# Minibinder interactions with a helical surface of a DUF4375 protein

The binder covers a mostly helical surface of a DUF4375 domain-containing protein from Hydrogenimonas. Leucines, phenylalanines and valines form a hydrophobic patch there, bordered by charged side chains. The 94-residue minibinder meets it mainly through one helix, with additional contacts from a strand and a loop.

Target sequence: MDLPRQTREIFERLSKGKFICQNSPDRVERRLFEICDQNIETLEAYFKPIGFELQYGAGYYYFSKELQESQVEAKLANILQLLDYIEIFYQYDEHFNVNWRGSPIDLAKAATDNIAIKERIEKINGVGGKDLFQKCEEIFKKMERDGFMALEDPYEKRYVVLTSYNYLVDFFKSVKEVNRYVSA

Starting binder: DEEEEEDDENGGYTIKKRITTPDGTLDMEVKDGKLRAWPFLRNLNGDEKSEFREYVLPPDMTKEQAKIFMMFVIIDFPLDQMEFQKEAREEAKR

All structures and binding effects described here are computed, and none has been tested experimentally. Each mutant is compared with the template, the best design up to that point. Residues belong to the binder unless labelled as the target's.

## The helix face and its flanks

With M82->G applied, predicted binding is sharply reduced. M82 rests against target E87 and Y90, whereas the mutant cannot be placed reliably. Glycine removes that packing and may also loosen the helix.

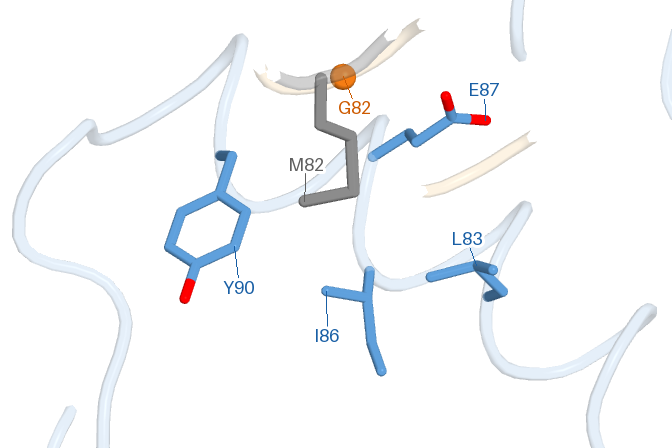
M82->G overlaid on the template's pose near target L83, I86, E87 and Y90, with the old side chain gray, the new residue orange and target residues blue. In every panel, a dashed line is a polar contact in that particular model; the discussion ignores those that don't recur across predictions.

Against the target, the D23->V mutant is predicted to perform far worse than the template. Loop residue D23 forms a salt bridge with target R120. Valine cannot pair with that charge, which may explain why no dependable binding orientation emerges.

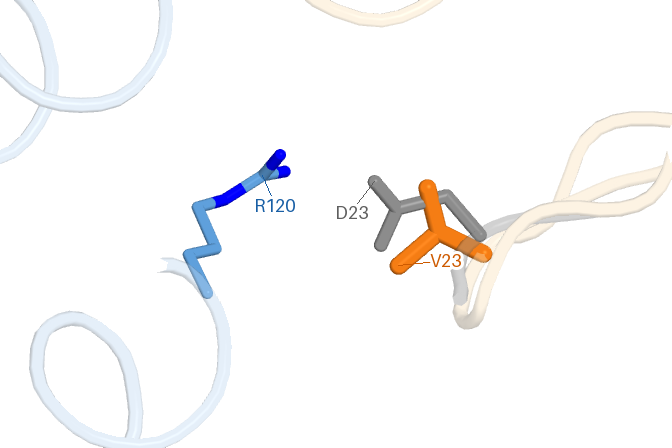
D23->V overlaid on the template's pose near target R120.

E54->M on the target: a large predicted impairment. Strand residue E54 only grazes target V182, so its contacts do not explain why the mutant's placement becomes uncertain.

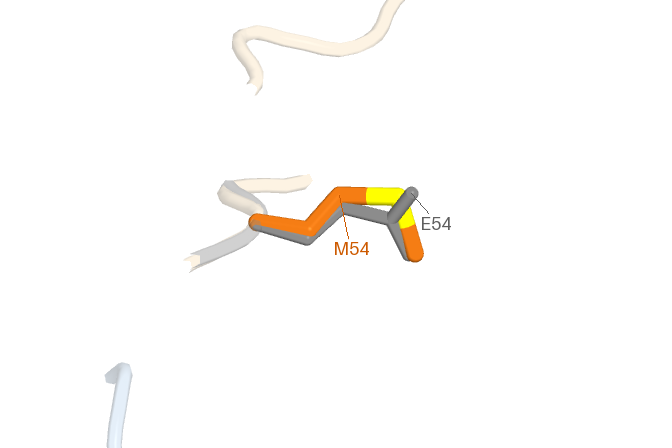
E54->M overlaid on the template's pose, with no target residue close enough to draw.

With L79->Y in place, binding is expected to fall steeply. L79 lies against target F172 and K176. The mutant yields no trustworthy complex, perhaps because this site cannot accommodate a larger ring with a polar tip.

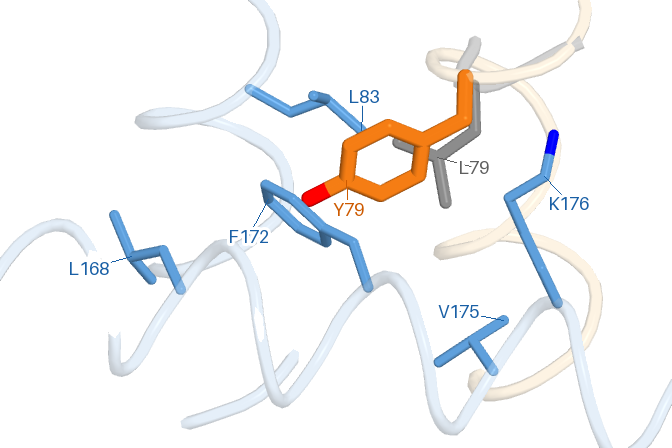
L79->Y overlaid on the template's pose near target L83, F172, V175 and K176.

The I68->E mutant fares far worse than the template in the model. I68 contacts target E69, V72 and E73, while the mutant has no well-defined position. Placing glutamate beside two acidic residues plausibly trades packing for repulsion.

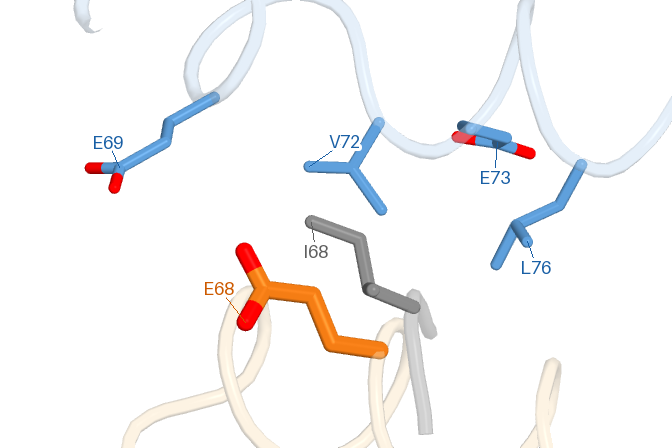
I68->E with target E69, V72, E73 and L76.

For K93->N, the prediction is a wash, and the template stays. The salt bridge to target E94 disappears and asparagine finds no lasting partner, suggesting that this peripheral pair contributes little.

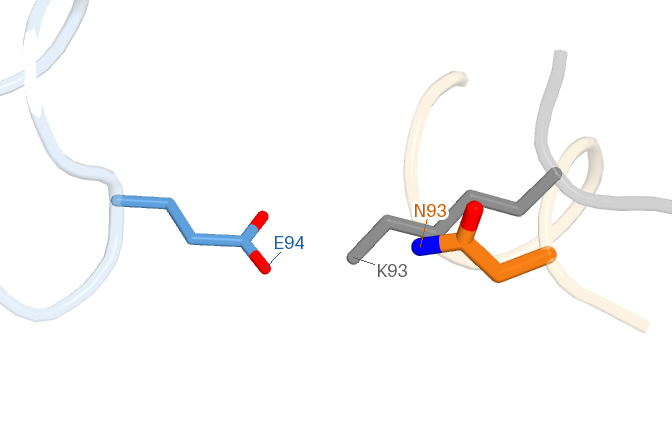
K93->N with target E94.

With F72->Y applied, predicted binding is enhanced, and the mutant becomes the template. The ring keeps target L76 and V175, loses contact with target F171, and adds a hydrogen bond to target N179 that involves backbone. Tyrosine seems to suit this boundary between nonpolar and polar surface.

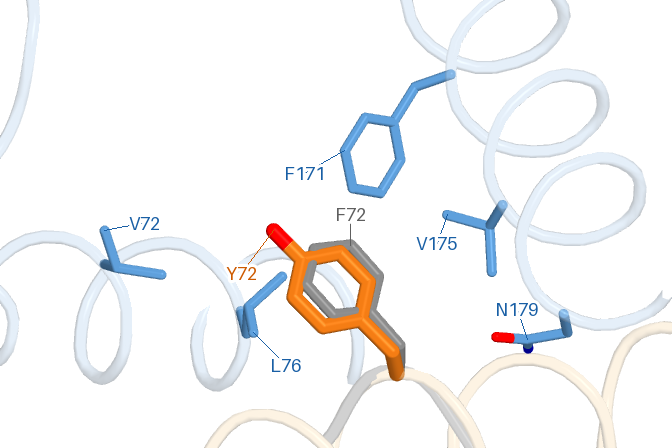
F72->Y with target V72, L76, F171, V175 and N179.

The W38->N/Q85->N mutant is predicted to outperform the template, and both swaps carry forward. Strand position 38 has no persistent target contact before or after, while helix position 85 goes from none to brushing target E87. These contacts hardly explain the gain, and neither swap can be credited alone.

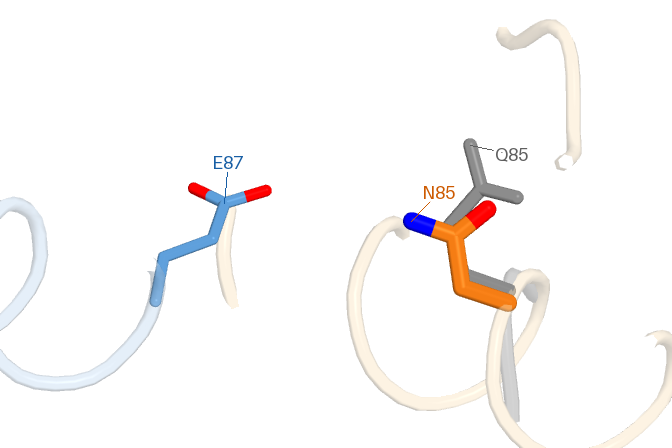
Q85->N with target E87.

## The early helix and the neighbouring strand

M71->L on the target: a predicted impairment. Methionine reaches target E73, L76 and A77, but leucine keeps only the first two. I68 also loses target E73, although P22 gains target R120. The longer, unbranched methionine probably follows this surface more closely.

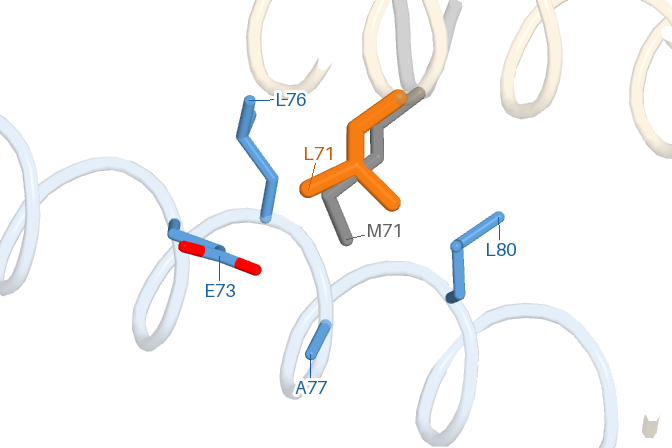
M71->L with target E73, L76, A77 and L80.

With F69->E applied, modelled binding is roughly maintained, and the swap is not kept. Packing against target V182 gives way to a salt bridge with target R180 and contact with target Y181. Losses elsewhere, including the Y72 hydrogen bond, may offset these gains.

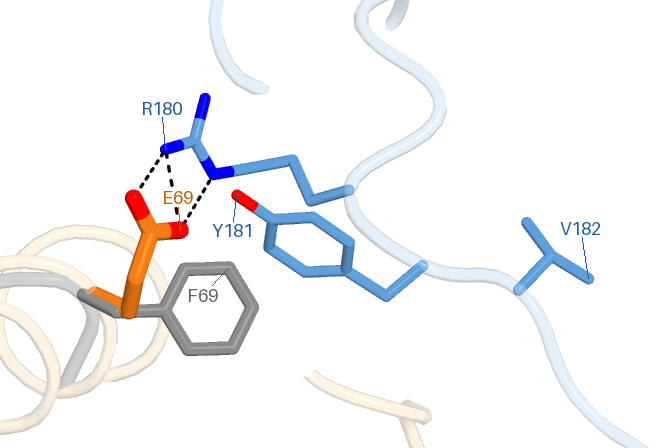
F69->E with target R180, Y181 and V182.

Against the target, E54->L is predicted to perform far worse than the template. E54 now shares a backbone-to-backbone hydrogen bond with target A184, whereas leucine merely skims target S183. I68 and M71 both lose target E73. Since methionine also fares badly, glutamate may help position this strand indirectly.

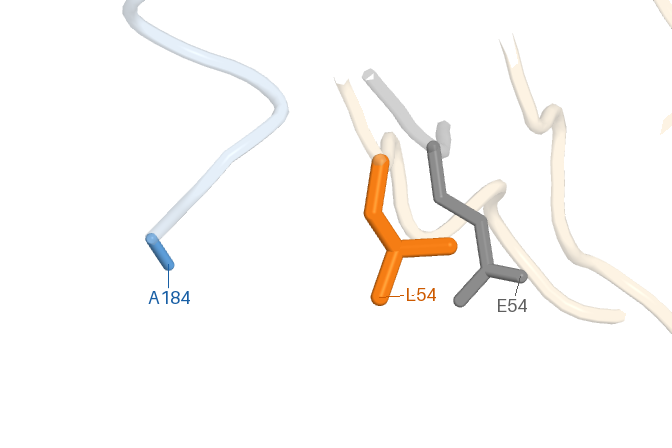
E54->L with target A184.

I74->L gives a computed improvement and joins the template. Both isomers contact target L80, but neighbouring I75 now reaches target L83, while I68 loses target E73. Leucine's shape and greater helix propensity may seat the helix better.

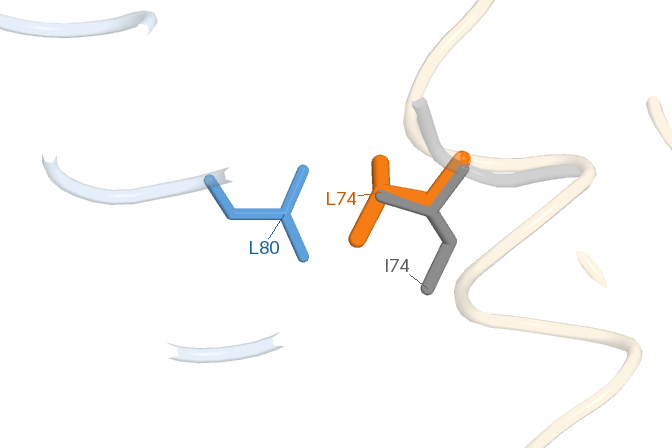
I74->L with target L80.

With I68->R/R89->K applied, predicted binding drops sharply. R68 keeps I68's contact with target E69, adds a salt bridge to it and touches target V72, but Q65 loses its hydrogen bond to that glutamate. Farther along the helix, position 89 exchanges packing against target E94 for a hydrogen bond to the backbone of target Y90, and binder E90 approaches the like-charged target E94. The side effects may outweigh the new bonds, though neither swap is isolated.

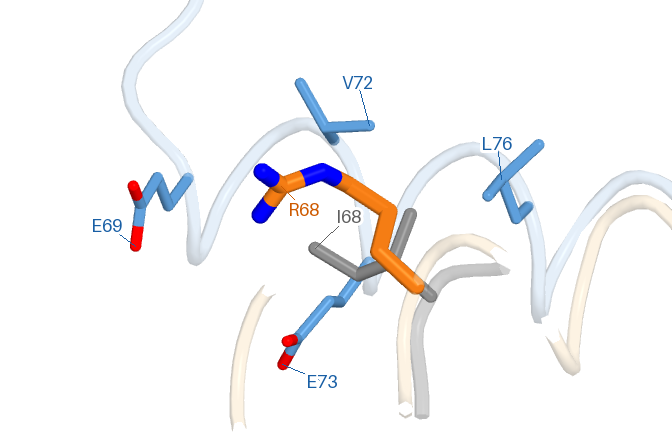
I68->R with target E69, V72, E73 and L76.

## The central helix and surrounding contacts

The L79->Q mutant performs far worse than the template in the model. Leucine contacts target L83, F172 and K176, while glutamine retains only target F172. Together with the tyrosine result, this suggests a need for a medium-sized, fully nonpolar side chain.

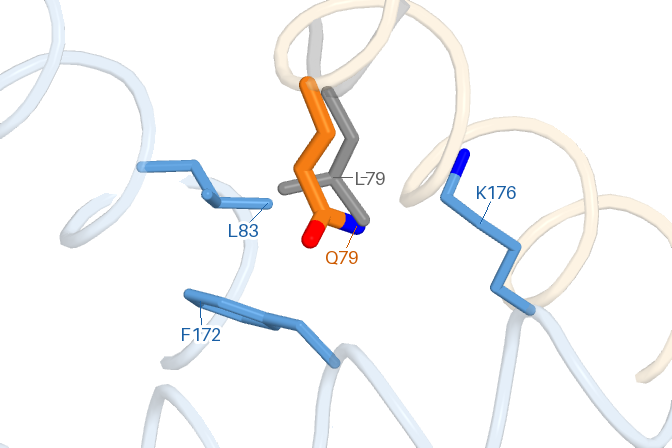
L79->Q with target L83, F172 and K176.

D80->N on the target: an expected impairment. A salt bridge with target K176 dwindles to a glancing contact, and D76 loses its hydrogen bond to target N179. Asparagine is nearly the same size as aspartate, so the missing charge is the likely cause.

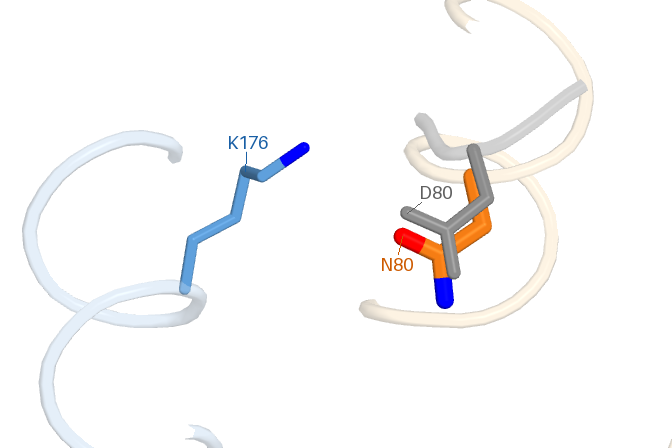
D80->N with target K176.

With Y55->T in the strand, predicted binding is reduced. Tyrosine covers target V182 and S183, whereas threonine reaches only the valine. The smaller side chain apparently leaves too much of the target's tail uncovered.

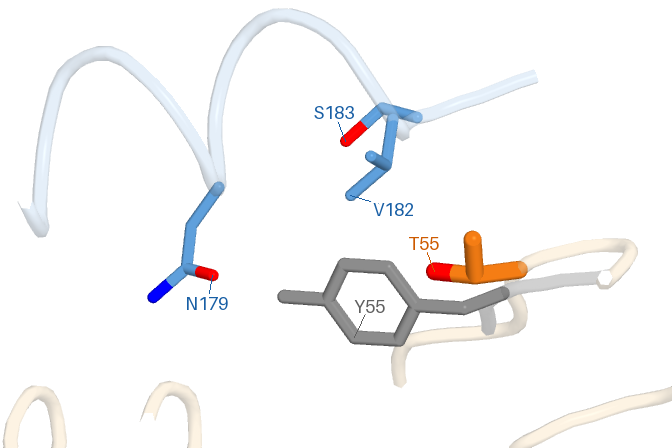
Y55->T with target N179, V182 and S183.

The L44->D/D80->S mutant is predicted to fall far below the template. Loop position 44, previously without a stable partner, gains a salt bridge to target R120, while position 80 trades its salt bridge with target K176 for a hydrogen bond. Q65 and D76 also lose hydrogen bonds. The result agrees with a need for charge at position 80, but D44 may share responsibility.

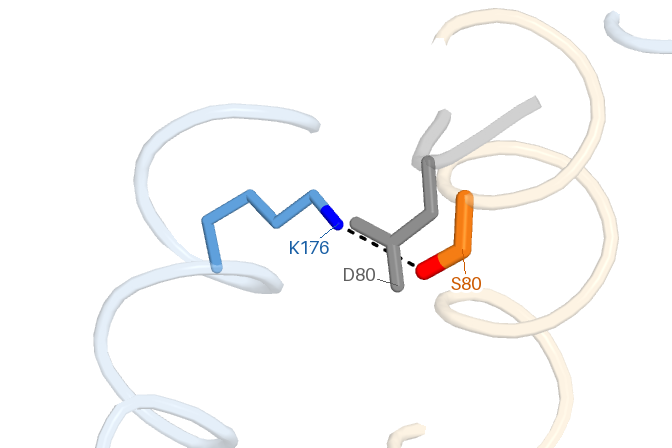
D80->S with target K176.

P78->K brings a predicted improvement and is retained. Proline contacts only target L83, whereas lysine lies across target L80 and L83 and forms a salt bridge with target D84. Its hydrocarbon stem and charged tip appear to match the patch and its acidic border, and replacing proline may also steady the helix.

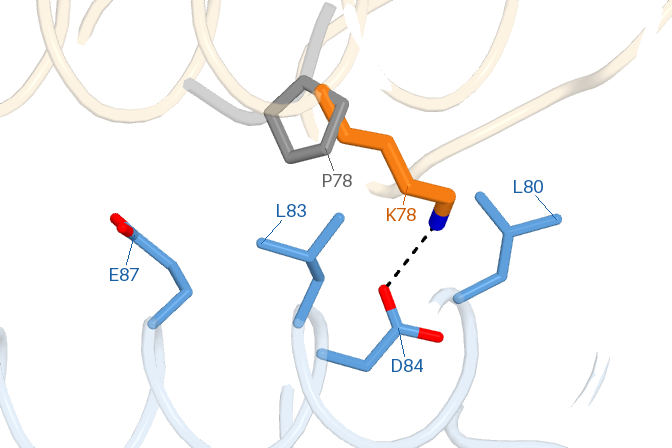
P78->K with target L80, L83, D84 and E87.

## The whole interface

The best design carries W38->N/F72->Y/I74->L/P78->K/Q85->N. It is predicted to bind far better than the starting binder, and its interface is modelled with confidence.

Final binder: DEEEEEDDENGGYTIKKRITTPDGTLDMEVKDGKLRANPFLRNLNGDEKSEFREYVLPPDMTKEQAKIFMMYVLIDFKLDQMEFNKEAREEAKR

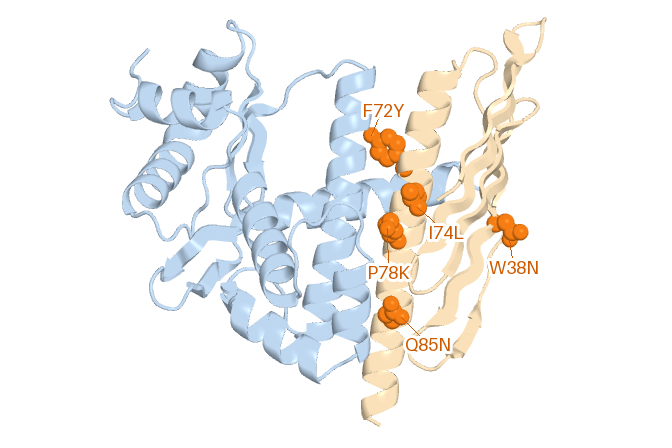
The final complex, with the target pale blue, the binder pale orange and side chains that differ from the start as orange spheres.

The predictions favor a helix that lays nonpolar side chains across target L76, L80, L83, F171, F172 and V175. I68, M71, Y72, L74, I75, L79 and M82 carry the packing on and around this patch. Shape appears to matter: methionine is preferred to leucine at 71, tyrosine to phenylalanine at 72, and leucine to isoleucine at 74. On the strand, the models favor glutamate at 54 and a broad aromatic side chain at 55.

Around the patch, they favor complementary charges, with D23 facing target R120, K78 facing target D84 and D80 facing target K176. The asparagines at 38 and 85 are supported only as a pair, while positions 69 and 93 each tolerate the one swap tried.

The predictions argue against glycine at 82, bulky or polar residues at 79, hydrophobic replacements at 23 or 54, and loss of charge at 80. Glutamate at 68 is also disfavored, and arginine there may be too. An added salt bridge is no guarantee of better predicted binding, and looks most useful where the existing packing and charge pairs survive.